The target is a dinitrogenase iron-molybdenum cofactor biosynthesis domain-containing protein from Methanocella.

Target sequence: MKICVPMKSTMVHNHFGKASEFMLLMVEESKVVSRETIKNPGREKGAVLELMPAHGVTHVISGGMGERVKGIMRERNIVVVTGALGSIDNAVERFLKGELKPVEAPCCGENLCGKK

Starting binder: SIPLTPEEREFHRKHWRAYANKYGLQITKEEYDEHKRMYAQTAARAIRAGLVTREDLEKGAEKGFDLLMDAYDKLEQ

Predicted structure:
């Protein structure tokens, strides 16, 4: 498992695509075994989205993420967790403990209930 | 960052608080205040640009935040 986290200093960034850097955390047996930081390429359309499969990313933990980017992550079988805030290390540990759940954003994804 | 009116600050503080309470955050006061500031800036800019409304953000912490993230992508493109 490799987790990508958008960075705001040592915190999870509120918005995935606006972070200047990402932390990549390699996880084995529910433990973080290594960390690296990569820069958001920023200038080229889709460059950040190509970075995820190129680095073998399987999971993203972010404060928030737009629906277009979530759609791309789904196409690439990358698990997205939103609503993570504060320290990156704490957010990752909470996820690994099952205290953060993958979030399918409730915006317009279901039509059975007549969502607003 | 953009300046906010006192009324704007209160609206976004209330909505941010509802969002933060939903996720049971284990974060420091400094981290909480920084995330609150980032949230208020994003929301105010998106509303002023006409990309979301206050009613949209009042639909609930989860839905309002997702709508805001979509709007923010458009705002900075």
């Amino acid at each position: 498992m490799k987790i990508c986290v958008p960075m705001k200093s040592t915190m999870v960034h509120n918005h995935f695509g606006k972070a200047s850097e990402f932390m990549l955390l390699m996880v084995e047996e529910s433990k973080v075994v290594s960390r690296e930081t990569i820069k958001n390429p920023g200038r080229e359309k889709g460059a950040v989205l190509e970075l995820m499969p190129a680095h073998g990313v399987t999971h993203v933990i972010s404060g928030g993420m737009g629906e277009r980017v979530k759609g791309i992550m789904r196409e690439r079988n990358i698990v997205v967790v939103t609503g993570a805030l504060g320290s990156i290390d704490n957010a990752v540990e909470r996820f690994l403990k099952g205290e953060l759940k993958p979030v399918e954003a409730p915006c317009c994804g279901e039509n059975l209930c007549g969502k607003k | 960052s953009i300046p906010l009116t006192p009324e704007e600050r209160e609206f976004h503080r209330k909505h941010w608080r509802a969002y933060a309470n939903k996720y049971g955050l284990q974060i420091t006061k400094e981290e909480y205040d920084e995330h609150k500031r980032m949230y208020a800036q994003t929301a105010a800019r998106a509303i002023r640009a006409g990309l979301v409304t206050r009613e949209d953000l009042e639909k609930g912490a989860e839905k309002g935040f997702d709508l805001l993230m979509d709007a923010y992508d458009k705002l900075e493109q």

Every structure and binding effect here is a computational judgment from a model's prediction of the interface, not a measurement.

## Round 1

The mutations are E31->A/F65->Y/Y72->S. Binder E31, on helix 2, lies against target M11 and G86. On helix 4, F65 covers target G63 and G64, and Y72 meets target H15 and K18.

The variant is predicted to bind worse, so the starting design remains the baseline. The model cannot place it reliably, but the shorter side chains at 31 and 72 may give up useful contact surface.

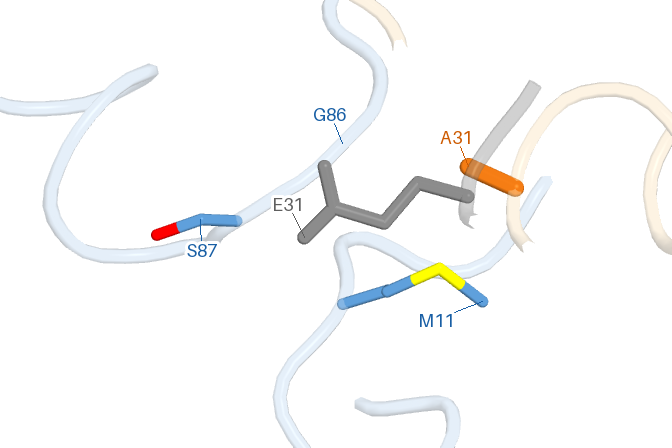
E31->A overlaid on the baseline pose near target M11, G86 and S87, with the old side chain gray, the new one orange and target residues blue. Throughout, dashed lines are the polar contacts of just the one model drawn; some don't hold up in repeat predictions, and the text doesn't count them.

## Round 2

In Y19->R/G24->R/D66->Y, binder Y19 on helix 1 starts out hydrogen-bonded to the backbone of target G63, and loop residue G24 grazes target R94. D66 forms a salt bridge with target K70 but sits near the like-charged E67.

Predicted binding is worse, with no dependable pose, and the baseline stays. Losing the salt bridge or putting arginine near target R94 could each contribute.

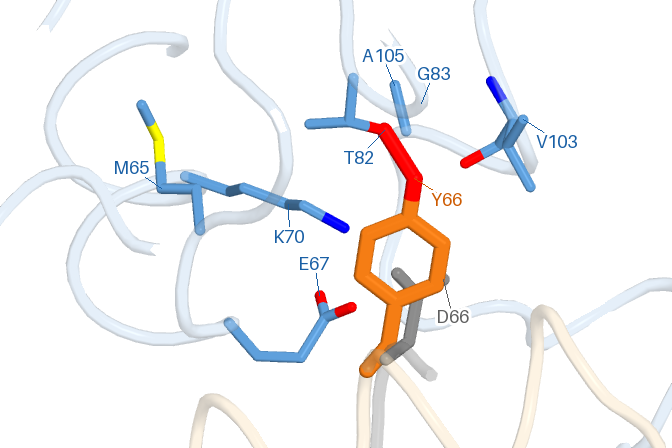
D66->Y with target E67, K70 and T82.

## Round 3

Next comes M38->E/Y39->F/M69->S. On binder helix 2, M38 rests on target K8 and N14, and Y39 just reaches N14. M69, on helix 4, lies over target H15, G64 and M65.

This design is predicted to bind better and becomes the baseline. E38 forms a salt bridge with target K18, and F39 meets target A105 and P106. S69 hydrogen-bonds to target H15 and the backbone of N14 and G64. The pose shifts, taking binder W16 and L25 off target L85 and moving Y19 to V103 and E104. Polar partners for a polar patch plausibly help, though no mutation can be credited alone.

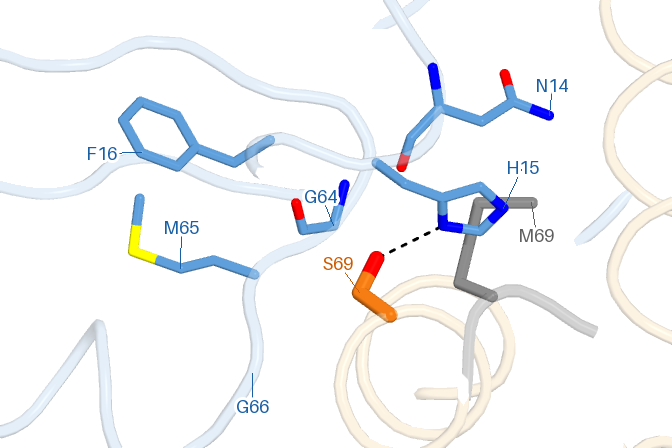
M69->S among target N14, H15, G64 and M65.

## Round 4

The set is Y23->T/G64->Q/Y72->W. Binder Y23, on helix 1, now lies along target P102 to E104, with a hydrogen bond to the E104 backbone. On helix 4, G64 skims target A105 and Y72 leans on target K18.

Better binding is predicted, and all three are carried forward. T23 retains only target V103, while Q64 hydrogen-bonds to the A105 backbone and W72 stays on K18. Binder Y19 gains target A105 and P106. The new bond and a broader ring against the lysine may outweigh what Y23 supplied.

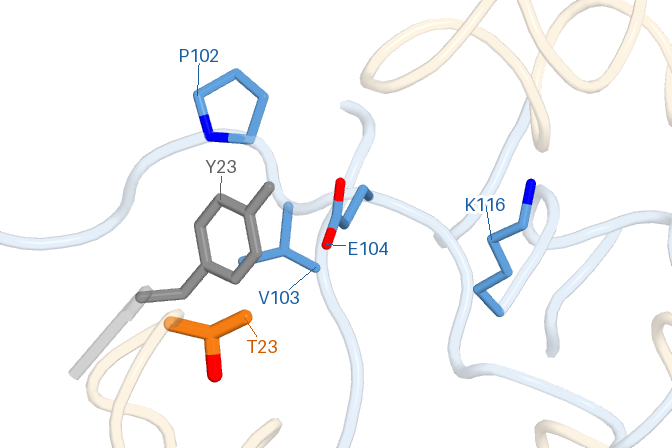
Y23->T beside target P102, V103 and E104.

## Round 5

With E34->Q/F65->W/D73->W, binder helix 2 gives up a glutamate that touches target M11 and forms a salt bridge with K8. F65 sits among target N14, G63, L85, A105 and P106, while D73 only brushes target G17, G66 and V69.

The variant is predicted to bind far worse and is dropped. Its pose is uncertain, but tryptophan may be too large for the site around binder position 65.

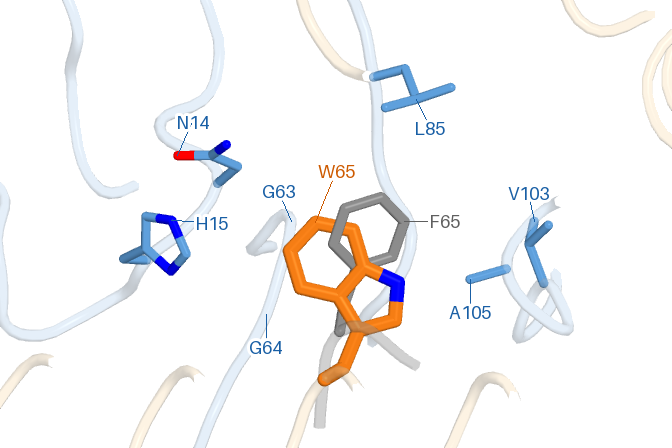
F65->W near target N14, G63, L85 and A105.

## Round 6

Here the mutations are I27->H/R54->Q/F65->D. Binder loop residue I27 touches target G86, R54 on helix 3 touches target N111 and L112, and F65 occupies the same site beside target L85.

The prediction is for much worse binding, without a credible pose, so the baseline holds. Aspartate at 65 would put a charge where a nonpolar ring sat, which is probably costly.

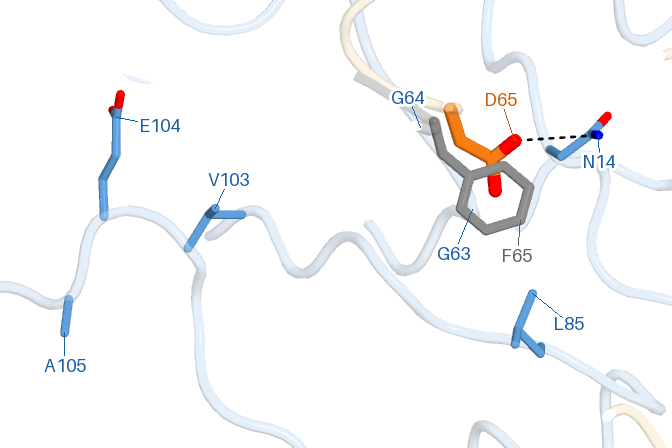
F65->D near target N14, G63, G64 and L85.

## Round 7

This round tries K36->R/S69->D/W72->Y. Binder K36, on helix 2, runs along target P106 to C108. S69 hydrogen-bonds to target H15 and the G64 backbone, and W72 covers target K18.

Predicted binding is far worse, and none is kept. R36 makes only glancing contact, while Y72 still meets K18. D69 replaces the serine's hydrogen bonds with one to the target G66 backbone. Binder D66 leaves target T82 and approaches the like-charged E67. A carboxylate at 69, unable to donate hydrogen bonds, may fit poorly.

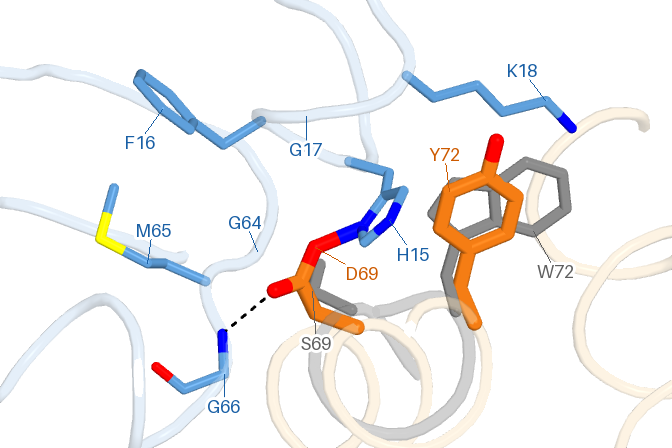
S69->D and W72->Y with target H15, K18, G64 and G66.

## Round 8

The mutations are Y19->K/E31->N/E58->D. Binder Y19 spans target L85 and E104 to P106, with a hydrogen bond to the E104 backbone. E31 contacts target M11 and G86, and E58 on helix 3 touches target L112.

The model predicts much worse binding and settles on no pose, leaving the baseline in place. Lysine may be a poor substitute for the ring, and asparagine may lack the reach of E31.

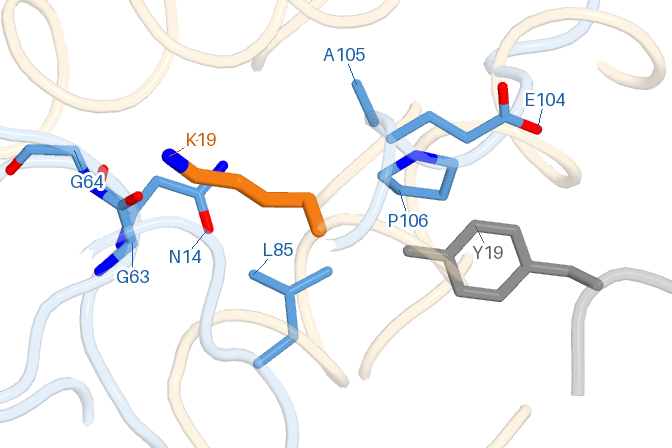
Y19->K overlaid on the baseline pose near target L85, E104, A105 and P106.

## Round 9

In W16->F/E34->I/F65->M, binder W16 on helix 1 has no consistent partner. E34 touches target M11 and pairs with K8, and F65 reaches from target N14 and G63 to L85, A105 and P106.

This combination is predicted to bind better and takes over as the baseline. F16 meets target L85, and I34 holds K8 and M11 without a salt bridge. Binder M65 settles on target N14, H15, G63 and G64. Binder I27 gains target L85 and L25 gains A84 and R94, while Y19 leaves E104 and A105. Better nonpolar cover around L85 is a likely contributor.

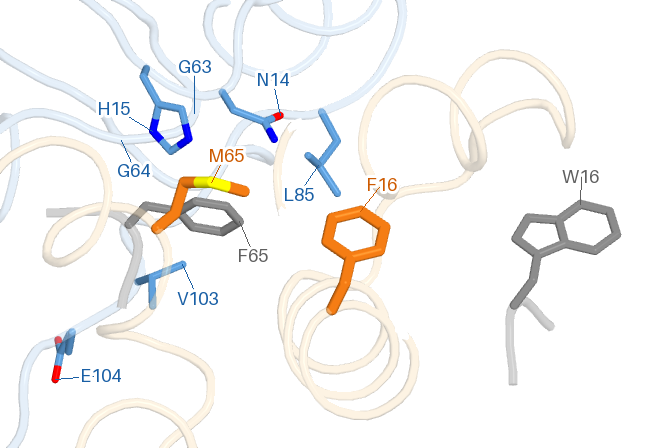
F65->M and W16->F with target N14, H15, G63, G64 and L85.

## Round 10

Next is Y19->Q/E31->Q/D70->L. Binder Y19 rests on target L85, and E31 on M11 and G86. D70, on helix 4, touches target G66 and hydrogen-bonds to the E67 backbone.

Far worse binding is predicted, and the variant is set aside with no reliable pose. Leucine cannot make the aspartate's hydrogen bond, though either glutamine could also be responsible.

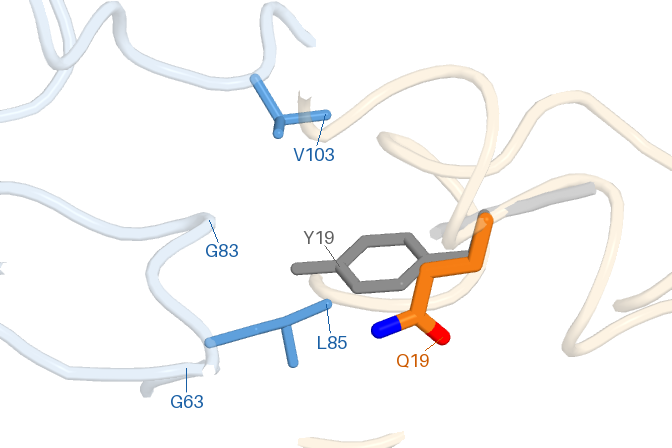
Y19->Q overlaid on the baseline pose near target G63, G83 and L85.

## Round 11

The set is I27->Y/E31->R/W72->Y. Binder I27 and E31 share target G86, with I27 also on L85 and E31 on M11. W72 lies against target K18.

The baseline stays, since this variant is predicted to bind much worse. No pose is trustworthy, but two larger side chains might crowd the target loop around G86.

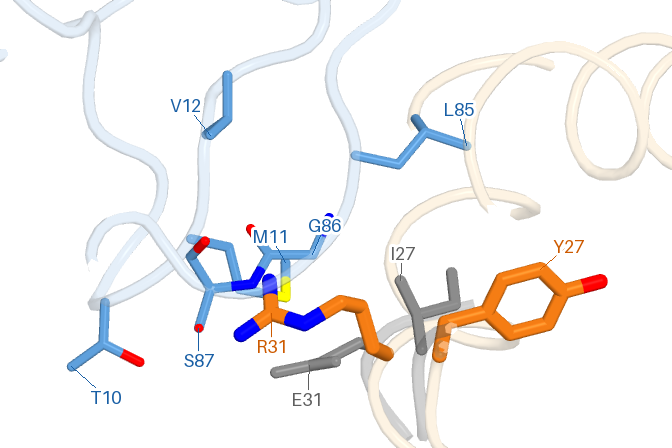
E31->R and I27->Y overlaid on the baseline pose near target M11, L85, G86 and S87.

## Round 12

The mutation is L25->I, in the binder loop after helix 1, where leucine contacts target A84, L85 and R94.

The design is predicted to bind better, and I25 joins the baseline. Isoleucine keeps the same partners, while binder T23 gains target L85 and D66 gains a hydrogen bond to target T82. This gain belongs to one mutation, perhaps because branching nearer the backbone seats the loop more snugly.

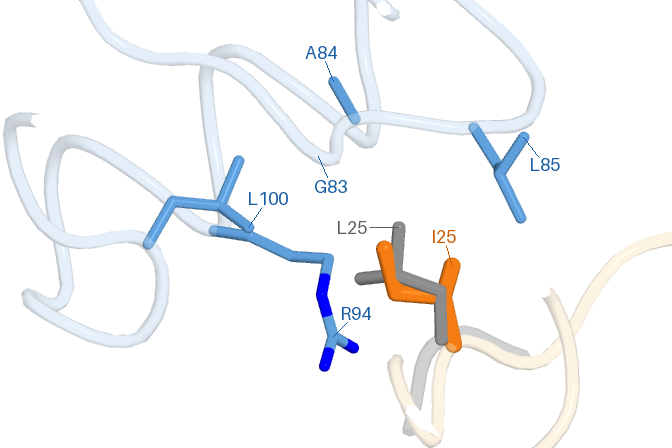
L25->I against target A84, L85 and R94.

## Round 13

This round makes Y19->F/I27->M/E76->R. Binder Y19 now only grazes target G63, G83 and L85, while I27 sits on L85 and G86. E76, on helix 4, is just within reach of target R43.

Predicted binding is far worse, with no convincing pose, and the mutations are discarded. Arginine could repel target R43, and methionine may lack the compact fit of I27.

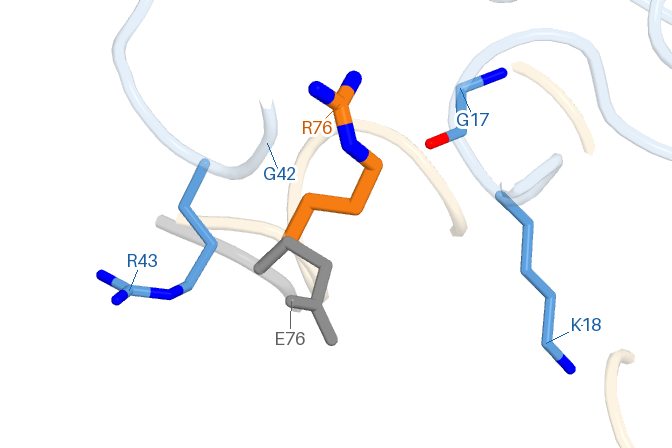
E76->R overlaid on the baseline pose near target K18 and R43.

## Round 14

E31->D/I34->Y/E38->Y alters one face of binder helix 2. E31 touches target M11 and G86 and hydrogen-bonds to the S87 backbone. I34 rests on target K8 and M11, and E38 forms salt bridges with K8 and K18.

The variant is predicted to bind much worse and is not kept. Its placement is uncertain, but tyrosine cannot pair with the lysines as glutamate does, and aspartate may fall short of S87.

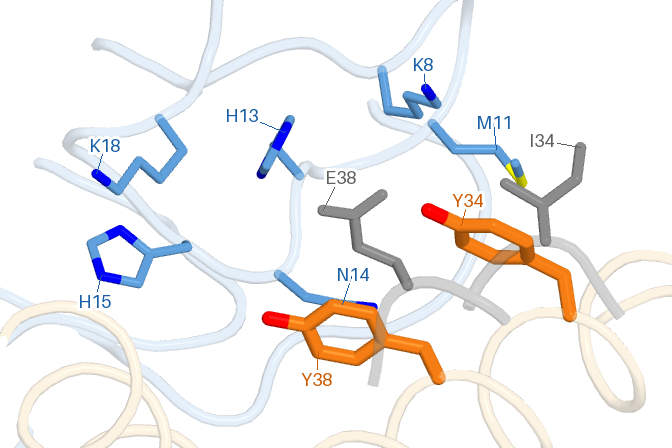
E38->Y and I34->Y with target K8, M11, N14 and K18.

## Round 15

The mutations are F16->N/I34->A/E38->A. Binder F16 covers target L85, I34 covers K8 and M11, and E38 bridges the target lysines K8 and K18.

The model predicts far worse binding and offers no dependable pose, so the baseline stands. Stripping nonpolar surface and salt bridges together probably leaves too little contact.

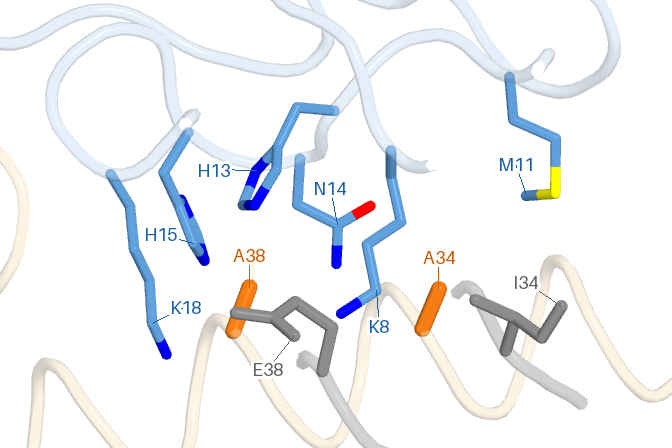
E38->A and I34->A overlaid on the baseline pose near target K8, M11 and K18.

## Round 16

In I27->A/H35->F/Q77->N, binder I27 touches target L85 and G86, and the terminal Q77 touches K45. H35, on helix 2, sits between target M11 and L85, hydrogen-bonding to N14 and the G86 backbone.

Much worse binding is predicted, with no reliable pose, and the baseline is unchanged. Phenylalanine cannot reproduce histidine's side-chain hydrogen bonds, and alanine would cover less of L85.

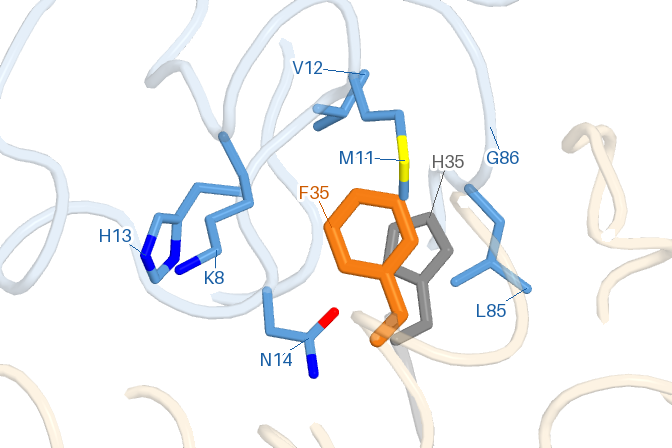
H35->F among target M11, N14, L85 and G86.

## Round 17

Next comes A20->F/T42->S/K63->Y. Binder A20, on helix 1, skims target L85. T42, on helix 2, hydrogen-bonds to target H15 and K18, while K63 on helix 4 has no regular partner.

The variant is predicted to bind about as well, and the baseline is retained. F20 meets target L85, Y63 meets P106 and W72 gains G17, but S42 bonds only to H15. Gains and losses may cancel, or each may matter little.

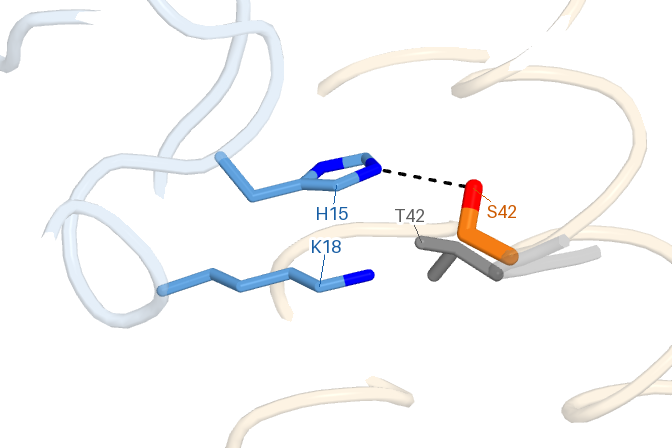
T42->S beside target H15 and K18.

## Round 18

The mutation is S69->N. This binder serine hydrogen-bonds to target H15 and the backbone of N14 and G64.

The variant is predicted to bind worse, so serine stays. N69 keeps the H15 and N14 bonds but trades the backbone of target G64 for that of target F16. Binder T42 loses its bond to target K18, and binder M65 loses target H15. The larger side chain seems to disturb its neighbors.

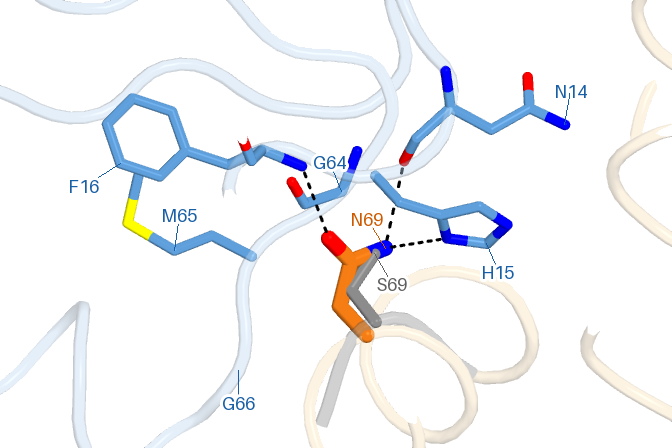
S69->N with target N14, H15, F16 and G64.

## What the target wants

The best design is the round 12 baseline, which combines the mutations of rounds 3, 4, 9 and 12. It has a confidently modelled interface and is predicted to bind far better than the start.

Final binder: SIPLTPEEREFHRKHFRAYANKTGIQITKEEYDIHKREFAQTAARAIRAGLVTREDLEKGAEKQMDLLSDAWDKLEQ

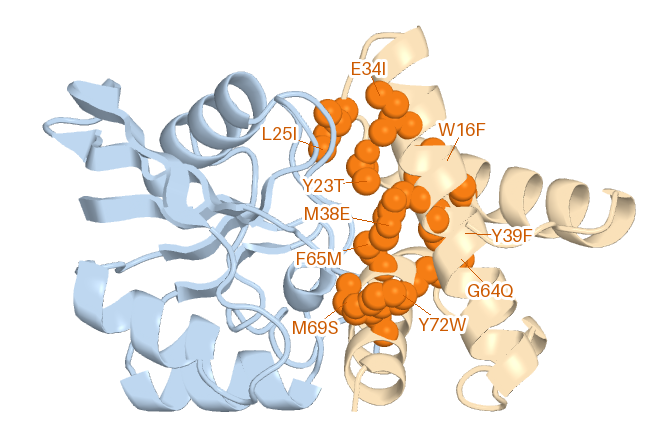
The final complex, with the target pale blue, the binder pale orange and side chains that differ from the start as orange spheres.

The predictions favor nonpolar cover around target L85 from binder F16, I25 and I27, with isoleucine preferred to leucine at 25. On helix 2, they favor E31 reaching the target S87 backbone, I34 on K8 and M11, H35 bonding to N14 and G86, and E38 between K8 and K18.

On helix 4, they favor a flexible, nonpolar M65 over target G63 and G64, and a small hydroxyl at 69 beside target H15. Binder D66 and D70 supply polar contacts to target K70, T82 and the E67 backbone, and W72 covers K18.

The predictions argue against asparagine or aspartate at binder position 69, larger rings or aspartate at 65, and removing the charge at 38. Every variant replacing Y19, I27 or E31 is also predicted to bind worse, although the final contacts do little to explain Y19. Only L25->I and S69->N are tested alone, so the other preferences are inferences from grouped mutations.